A phenylalanine on a strand, followed a few residues later by an arginine and a lysine, marks this site on a YcfA family protein from Methylobacterium. The binder is an antibody Fv.

Target: MAPKQRSRKTRDVLSMLAKDGWFVARKGPGDHVQYKHPTKPGKVTVDGGASEIPTGTLHNIYRQAGWEW

Starting design: VH: EVQLQQSGADLVKPGASVKLSCTASGFTITEDTIHWVKQRPEQGLEWIGRIDLEEDYIKYDPKFQGKATITTDTSSNTAYLQLSSLTSEDTAVYYCASFSANSGRLKTYWGQGTSVTVSS VL: DIQMTQSPASLSASVGETVTITCRASGNIFYALAWYQQKQGKSPQLLVYSASFLADGVPSRFSGSGSGTQYSLKINSLQPEDFGSYYCQHMYGKPETFGGGTKLEIK

All structures and shifts in binding come from a computer model judging predicted interfaces, and none is measured. Numbering is sequential along each chain, without an antibody numbering scheme.

At the outset, both antibody chains surround target Phe23, VH Asp52 and Glu54 form salt bridges with target Arg26, and VL Glu96 pairs with target Lys27. VL CDR1 rests on a neighboring helix. Each mutant is made from and compared with the template, the best design up to that point.

What does VH p.Ala101Val + VH p.Leu106Ala do?

Prediction: The mutant ranks far lower. In the template, both CDR3 residues lie against target Phe23, and Ala101 also meets target Ala25. The mutant cannot be placed reliably, so its contacts are unknown. Branched valine may crowd the strand, or alanine may leave the ring poorly covered.

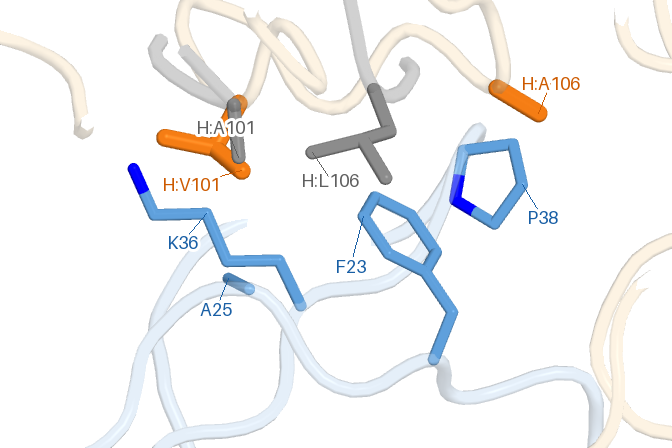
VH p.Ala101Val + VH p.Leu106Ala near target Phe23, Ala25, Lys36 and Pro38, with old side chains gray, new ones orange and target residues blue. Each close-up shows one of several predicted models, with close polar atoms joined by dashes; the discussion ignores those that don't recur across predictions.

How does VH p.Thr33Asn + VL p.Phe30Ile + VL p.Ser50Pro fare?

Prediction: It is a much poorer predicted binder. VH Thr33 only grazes target Arg26, whereas VL Phe30 covers target Arg11 and Leu14, and VL Ser50 adjoins target Phe23. No dependable complex emerges. Losing a flat ring or forcing proline into CDR2 could each be responsible.

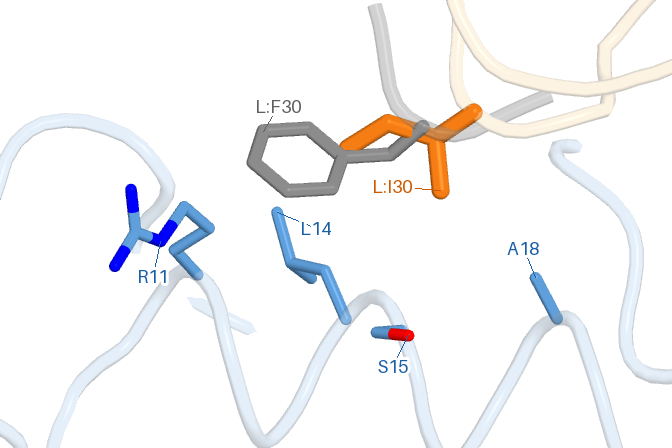
VL p.Phe30Ile beside target Arg11, Leu14, Ser15 and Ala18.

What follows from VH p.Tyr57Phe + VH p.Ala101Arg?

Prediction: Predicted affinity decreases sharply. VH Tyr57 lies over target Gly28 and Pro29, and phenylalanine retains its ring. Arginine at VH 101 brings bulk and positive charge toward a basic strand, making it the likelier culprit, though the mutant's placement is too uncertain to tell.

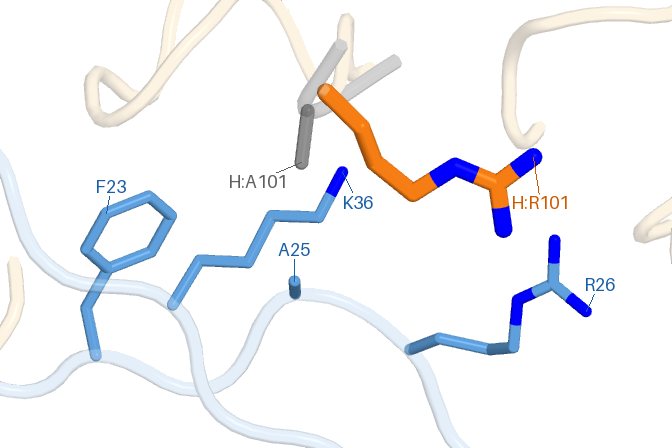
VH p.Ala101Arg near target Phe23, Ala25, Arg26 and Lys36.

What is the effect of VL p.Tyr31His + VL p.Glu96Asp?

Prediction: This mutant ranks higher and becomes the template. VL His31 keeps tyrosine's contact with target Ala18 and adds a hydrogen bond to its backbone, while the shorter VL Asp96 still pairs with target Lys27. VH Glu55 gains a hydrogen bond to target Gln34 and VL Phe30 reaches target Ser15, although VL Tyr92 loses its bond to the target Gly48 backbone. A compact polar ring plausibly suits the helix, but the changes are not tested separately.

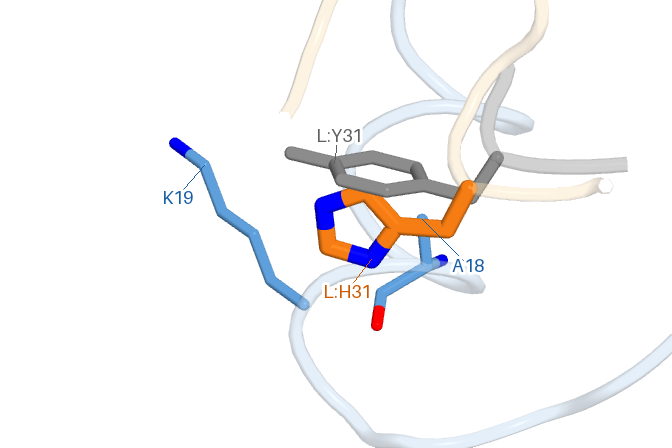
VL p.Tyr31His beside target Ala18 and Lys19.

How does VH p.Gly104Pro + VH p.Arg105Tyr + VL p.Phe30Tyr compare?

Prediction: It ranks lower. VH Pro104 settles against target Pro38, which glycine only skims, but VH Ala101 leaves target Phe23. VH 105 stays marginal, and VL Tyr30 keeps phenylalanine's helix contacts. Proline may constrain CDR3 awkwardly, though the contacts give no clear cause.

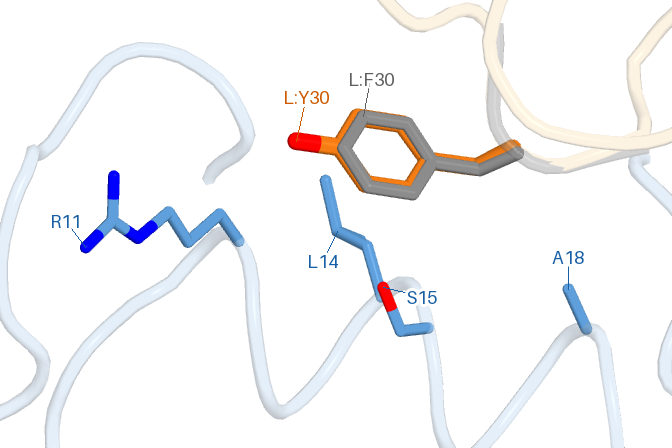
VL p.Phe30Tyr against target Arg11, Leu14, Ser15 and Ala18.

What happens with VH p.Arg105Glu + VH p.Leu106Ile?

Prediction: There is a large decrease in predicted affinity. VH Ile106 still meets target Phe23, and VH 105 trades a faint contact with that ring for one with target Pro38. New hydrogen bonds reach the backbone of target Trp22 and Pro38, but VH Ala101 loses target Ala25 and its backbone bond to target Lys36, and VH Glu55 releases target Gln34. CDR3 seems to sit less well on the strands.

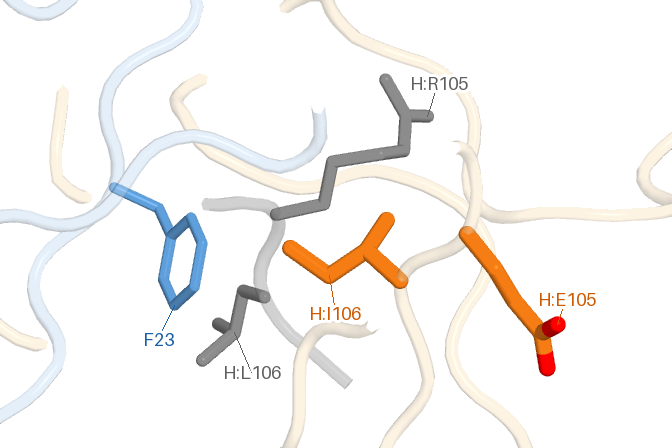
VH p.Arg105Glu + VH p.Leu106Ile beside target Phe23, with the old binder overlaid on the new pose.

Where does VL p.Phe30Asp + VL p.Asp96Trp rank?

Prediction: It ranks far below the template. One change removes the ring covering target Arg11, Leu14 and Ser15, and the other replaces the acidic partner of target Lys27 with a bulky neutral group. Either could be costly, and the model finds no trustworthy arrangement to inspect.

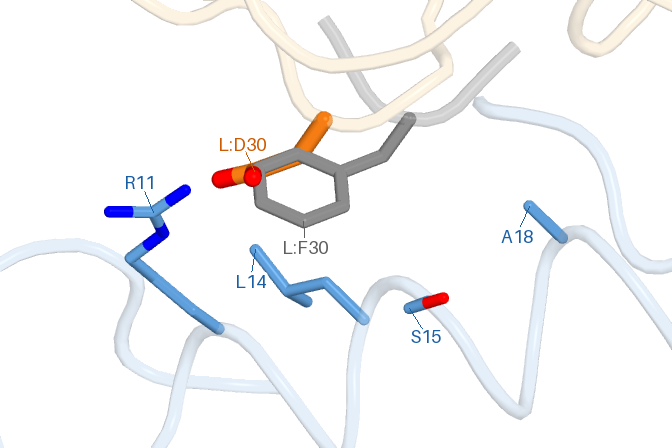
VL p.Phe30Asp near target Arg11, Leu14, Ser15 and Ala18.

What comes of VH p.Leu53Pro + VH p.Asp56Gly + VL p.Met91Leu?

Prediction: The result is a better predicted binder, and all three changes carry forward. Neither VH position touches the target consistently, before or after, and VL 91 keeps its backbone hydrogen bond to target Lys27. VH Thr30 gains a backbone bond to target Arg26, while VH Glu54 loses close packing there and VH Glu55 leaves target Gly28 and Gln34. Proline and glycine may reshape VH CDR2 favorably, but the contacts alone do not explain the gain.

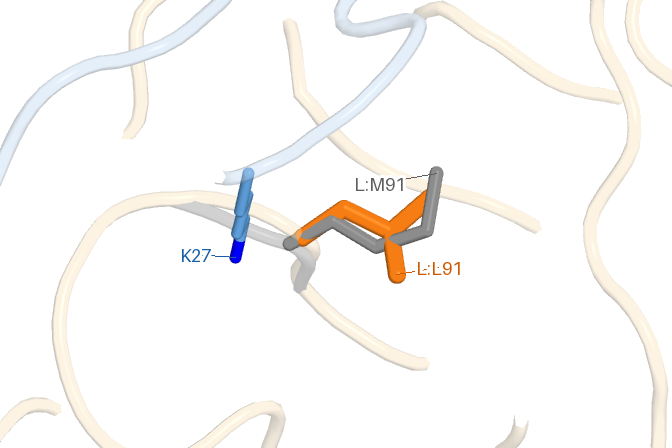
VL p.Met91Leu beside target Lys27.

What does VH p.Glu31Asp + VH p.Gly104Ser do to the ranking?

Prediction: The ranking is essentially unchanged, so the template stays. VH 31 binds target Arg26 through its backbone, which probably makes side-chain length unimportant. VH Ser104 fits against target Pro38 more closely than glycine, while VH Ala101 loses target Phe23, perhaps an even trade.

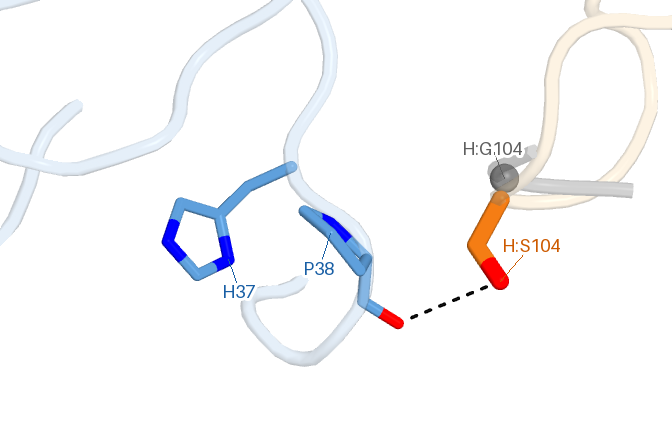
VH p.Gly104Ser next to target His37 and Pro38.

And VH p.Phe99Trp + VH p.Gly104Ser?

Prediction: Predicted affinity holds about level, and neither change is kept. Neither ring at VH 99 makes lasting target contact. VH Ser104 now both touches target Pro38 and hydrogen-bonds to its backbone, and VH Ala101 again leaves target Phe23. An added hydrogen bond does not guarantee a higher rank.

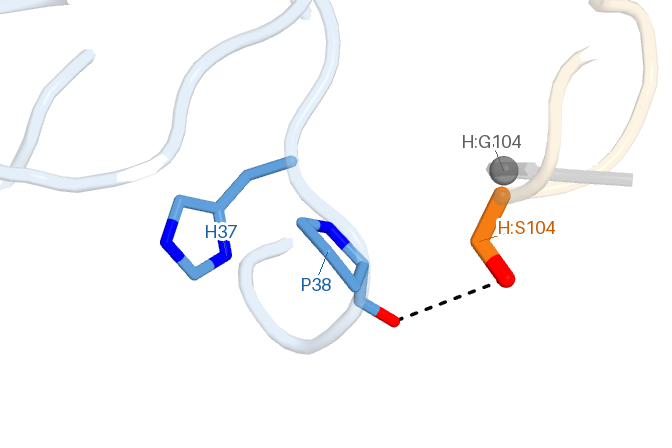
VH p.Gly104Ser alongside target His37 and Pro38.

How does the design respond to VL p.Tyr49His + VL p.Tyr92Phe?

Prediction: It becomes a poorer predicted binder. Framework position VL 49 still touches target Phe23, and VL 92 in CDR3 still touches target Leu14, so the contacts leave the decline unexplained. Both changes remove a tyrosine hydroxyl, and histidine also offers less nonpolar surface.

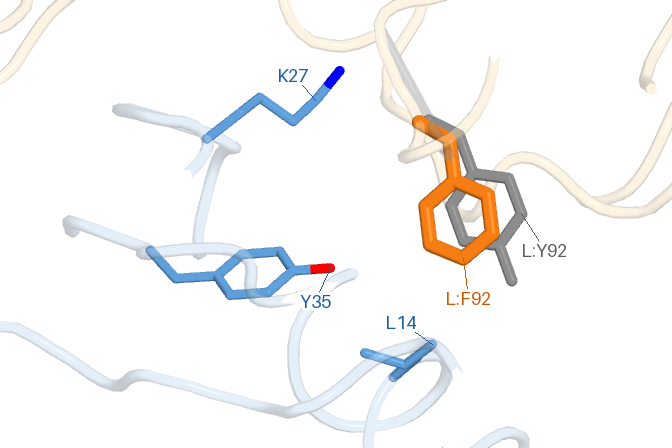
VL p.Tyr92Phe among target Leu14, Lys27 and Tyr35.

What about VH p.Gly104Ser + VL p.Pro95Val?

Prediction: Predicted affinity increases, making this the new template. VH Ser104 again rests on target Pro38 and bonds to its backbone, and VH Ala101 leaves target Phe23. VH Asn102 also gains a backbone hydrogen bond to target Lys36. VL 95 has no regular target contact as either residue. Since the earlier Ser104 mutants rank level, valine may help indirectly by relaxing VL CDR3, alone or in concert with the serine.

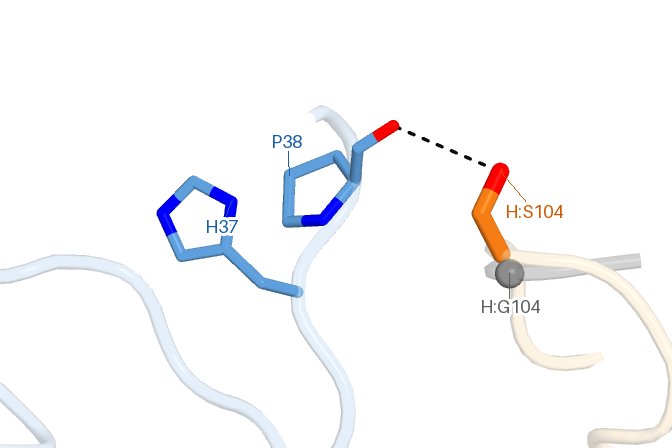
VH p.Gly104Ser with target His37 and Pro38.

What results from VH p.Ser104Gly + VL p.His31Tyr + VL p.Leu91Met?

Prediction: Restoring these starting residues gives a far lower rank. The hydrogen bonds from VH 104 to target Pro38, VL 31 to target Ala18 and VH Asn102 to target Lys36 disappear, and VL Phe53 leaves target Pro38. VL 91 keeps its bond to target Lys27, and VH Ala101 regains target Phe23. The three residues matter as a group, plausibly through the lost bonds, but their shares are unknown.

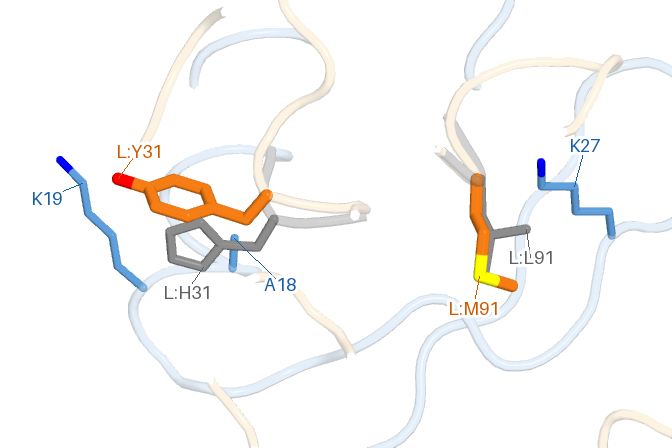
VL p.His31Tyr + VL p.Leu91Met near target Ala18, Lys19 and Lys27.

How does VH p.Thr30Val + VL p.Phe30Met + VL p.Tyr49Phe perform?

Prediction: It ranks below the template. VH Val30 keeps the backbone bond to target Arg26, VL Met30 covers the same helix residues as phenylalanine, and VL Phe49 still meets target Phe23. However, VL Phe53 slips off target Phe23, suggesting that the aromatic cluster loosens.

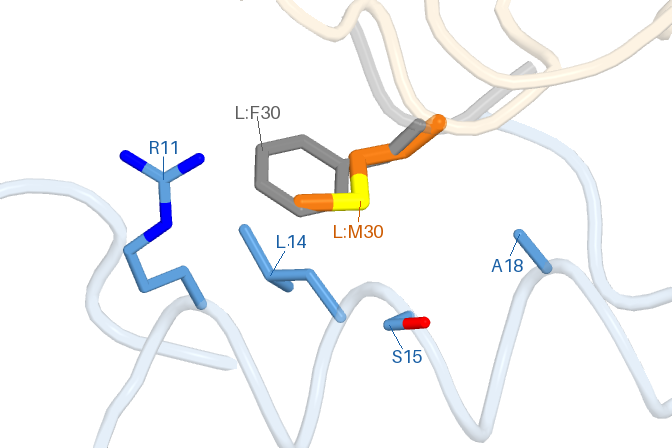
VL p.Phe30Met against target Arg11, Leu14, Ser15 and Ala18.

What is the outcome of VH p.Arg50Asp + VH p.Glu54Ser + VL p.Lys94Gly?

Prediction: Predicted affinity decreases greatly. VH Arg50 lies against target Lys27 despite their like charges, and aspartate makes a salt bridge there instead. But VH Ser54 reduces a salt bridge with target Arg26 to a hydrogen bond, and VL Gly94 gives up the template's salt bridge with target Asp31 for a backbone bond to target Lys27. The antibody moves, pulling VH Ala101 off target Ala25 and Lys36. The new contacts apparently cannot offset these losses.

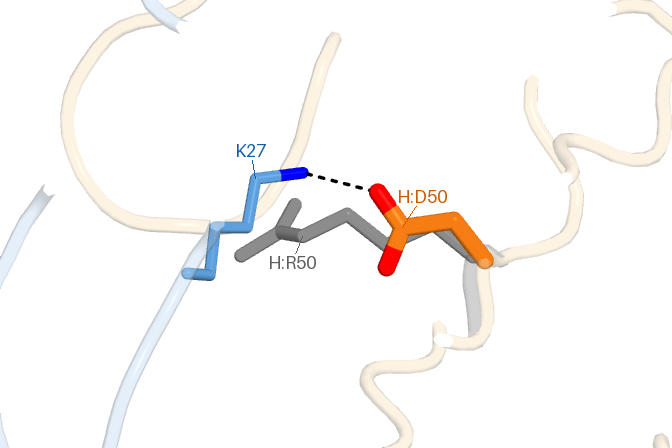
VH p.Arg50Asp beside target Lys27, with the old binder overlaid on the new pose.

What does VH p.Arg50Tyr + VH p.Ser103Ile bring?

Prediction: This is a far poorer predicted binder. VH Tyr50 hydrogen-bonds to the backbone of target Lys27, while peripheral VH 103 drifts from target Lys36 toward Pro38 and Thr39. The binder is again displaced: VH Glu55 and Tyr57 leave target Pro29, and VH Ala101 leaves target Ala25. Arg50 may help position the antibody, though neither of its replacements is tested alone.

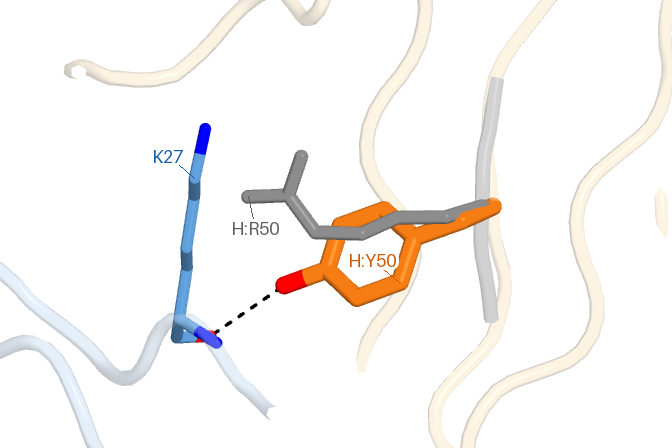
VH p.Arg50Tyr beside target Lys27, with the old binder overlaid on the new pose.

The best design overall carries VH p.Leu53Pro + VH p.Asp56Gly + VH p.Gly104Ser + VL p.Tyr31His + VL p.Met91Leu + VL p.Pro95Val + VL p.Glu96Asp. It ranks far higher than the start, and its interface is modelled with confidence.

Final design: VH: EVQLQQSGADLVKPGASVKLSCTASGFTITEDTIHWVKQRPEQGLEWIGRIDPEEGYIKYDPKFQGKATITTDTSSNTAYLQLSSLTSEDTAVYYCASFSANSSRLKTYWGQGTSVTVSS VL: DIQMTQSPASLSASVGETVTITCRASGNIFHALAWYQQKQGKSPQLLVYSASFLADGVPSRFSGSGSGTQYSLKINSLQPEDFGSYYCQHLYGKVDTFGGGTKLEIK

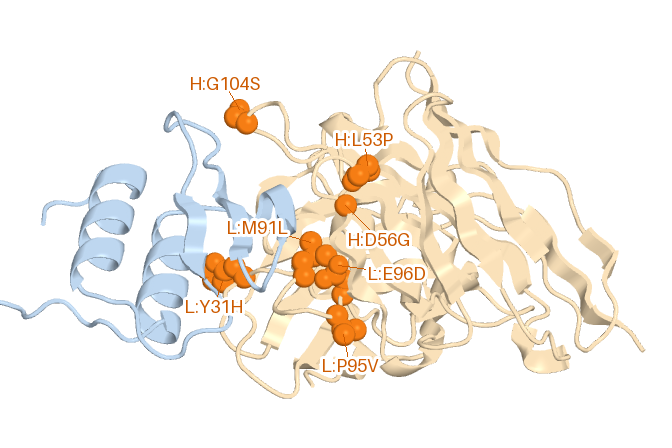
The final complex, with the target pale blue, the binder pale orange and side chains that differ from the start as orange spheres.

What does this target want from a binder?

The predictions favor aromatic and aliphatic cover for target Phe23, supplied by VL Tyr49, VL Phe53 and VH Leu106, with small VL Ser50 alongside and VH Ala101 over target Ala25. They favor complementary charges along the strand and its adjoining loop: VH Asp52 and Glu54 for target Arg26, VL Asp96 for target Lys27 and VL Lys94 for target Asp31. Rings suit the flanks, with VL Phe30 and Tyr92 on the helix and VH Tyr57 on target Pro29. Compact polar residues, VL His31 and VH Ser104, reach the backbone of target Ala18 and Pro38, and changes without direct contact may help shape the loops.

The predictions argue against enlarging VH Ala101, replacing VL Phe30 or Tyr49, removing salt bridges, and exchanging VH Arg50 merely because its charge matches that of target Lys27. Every mutant combines several changes, so these preferences are firmer for combinations than for any single residue.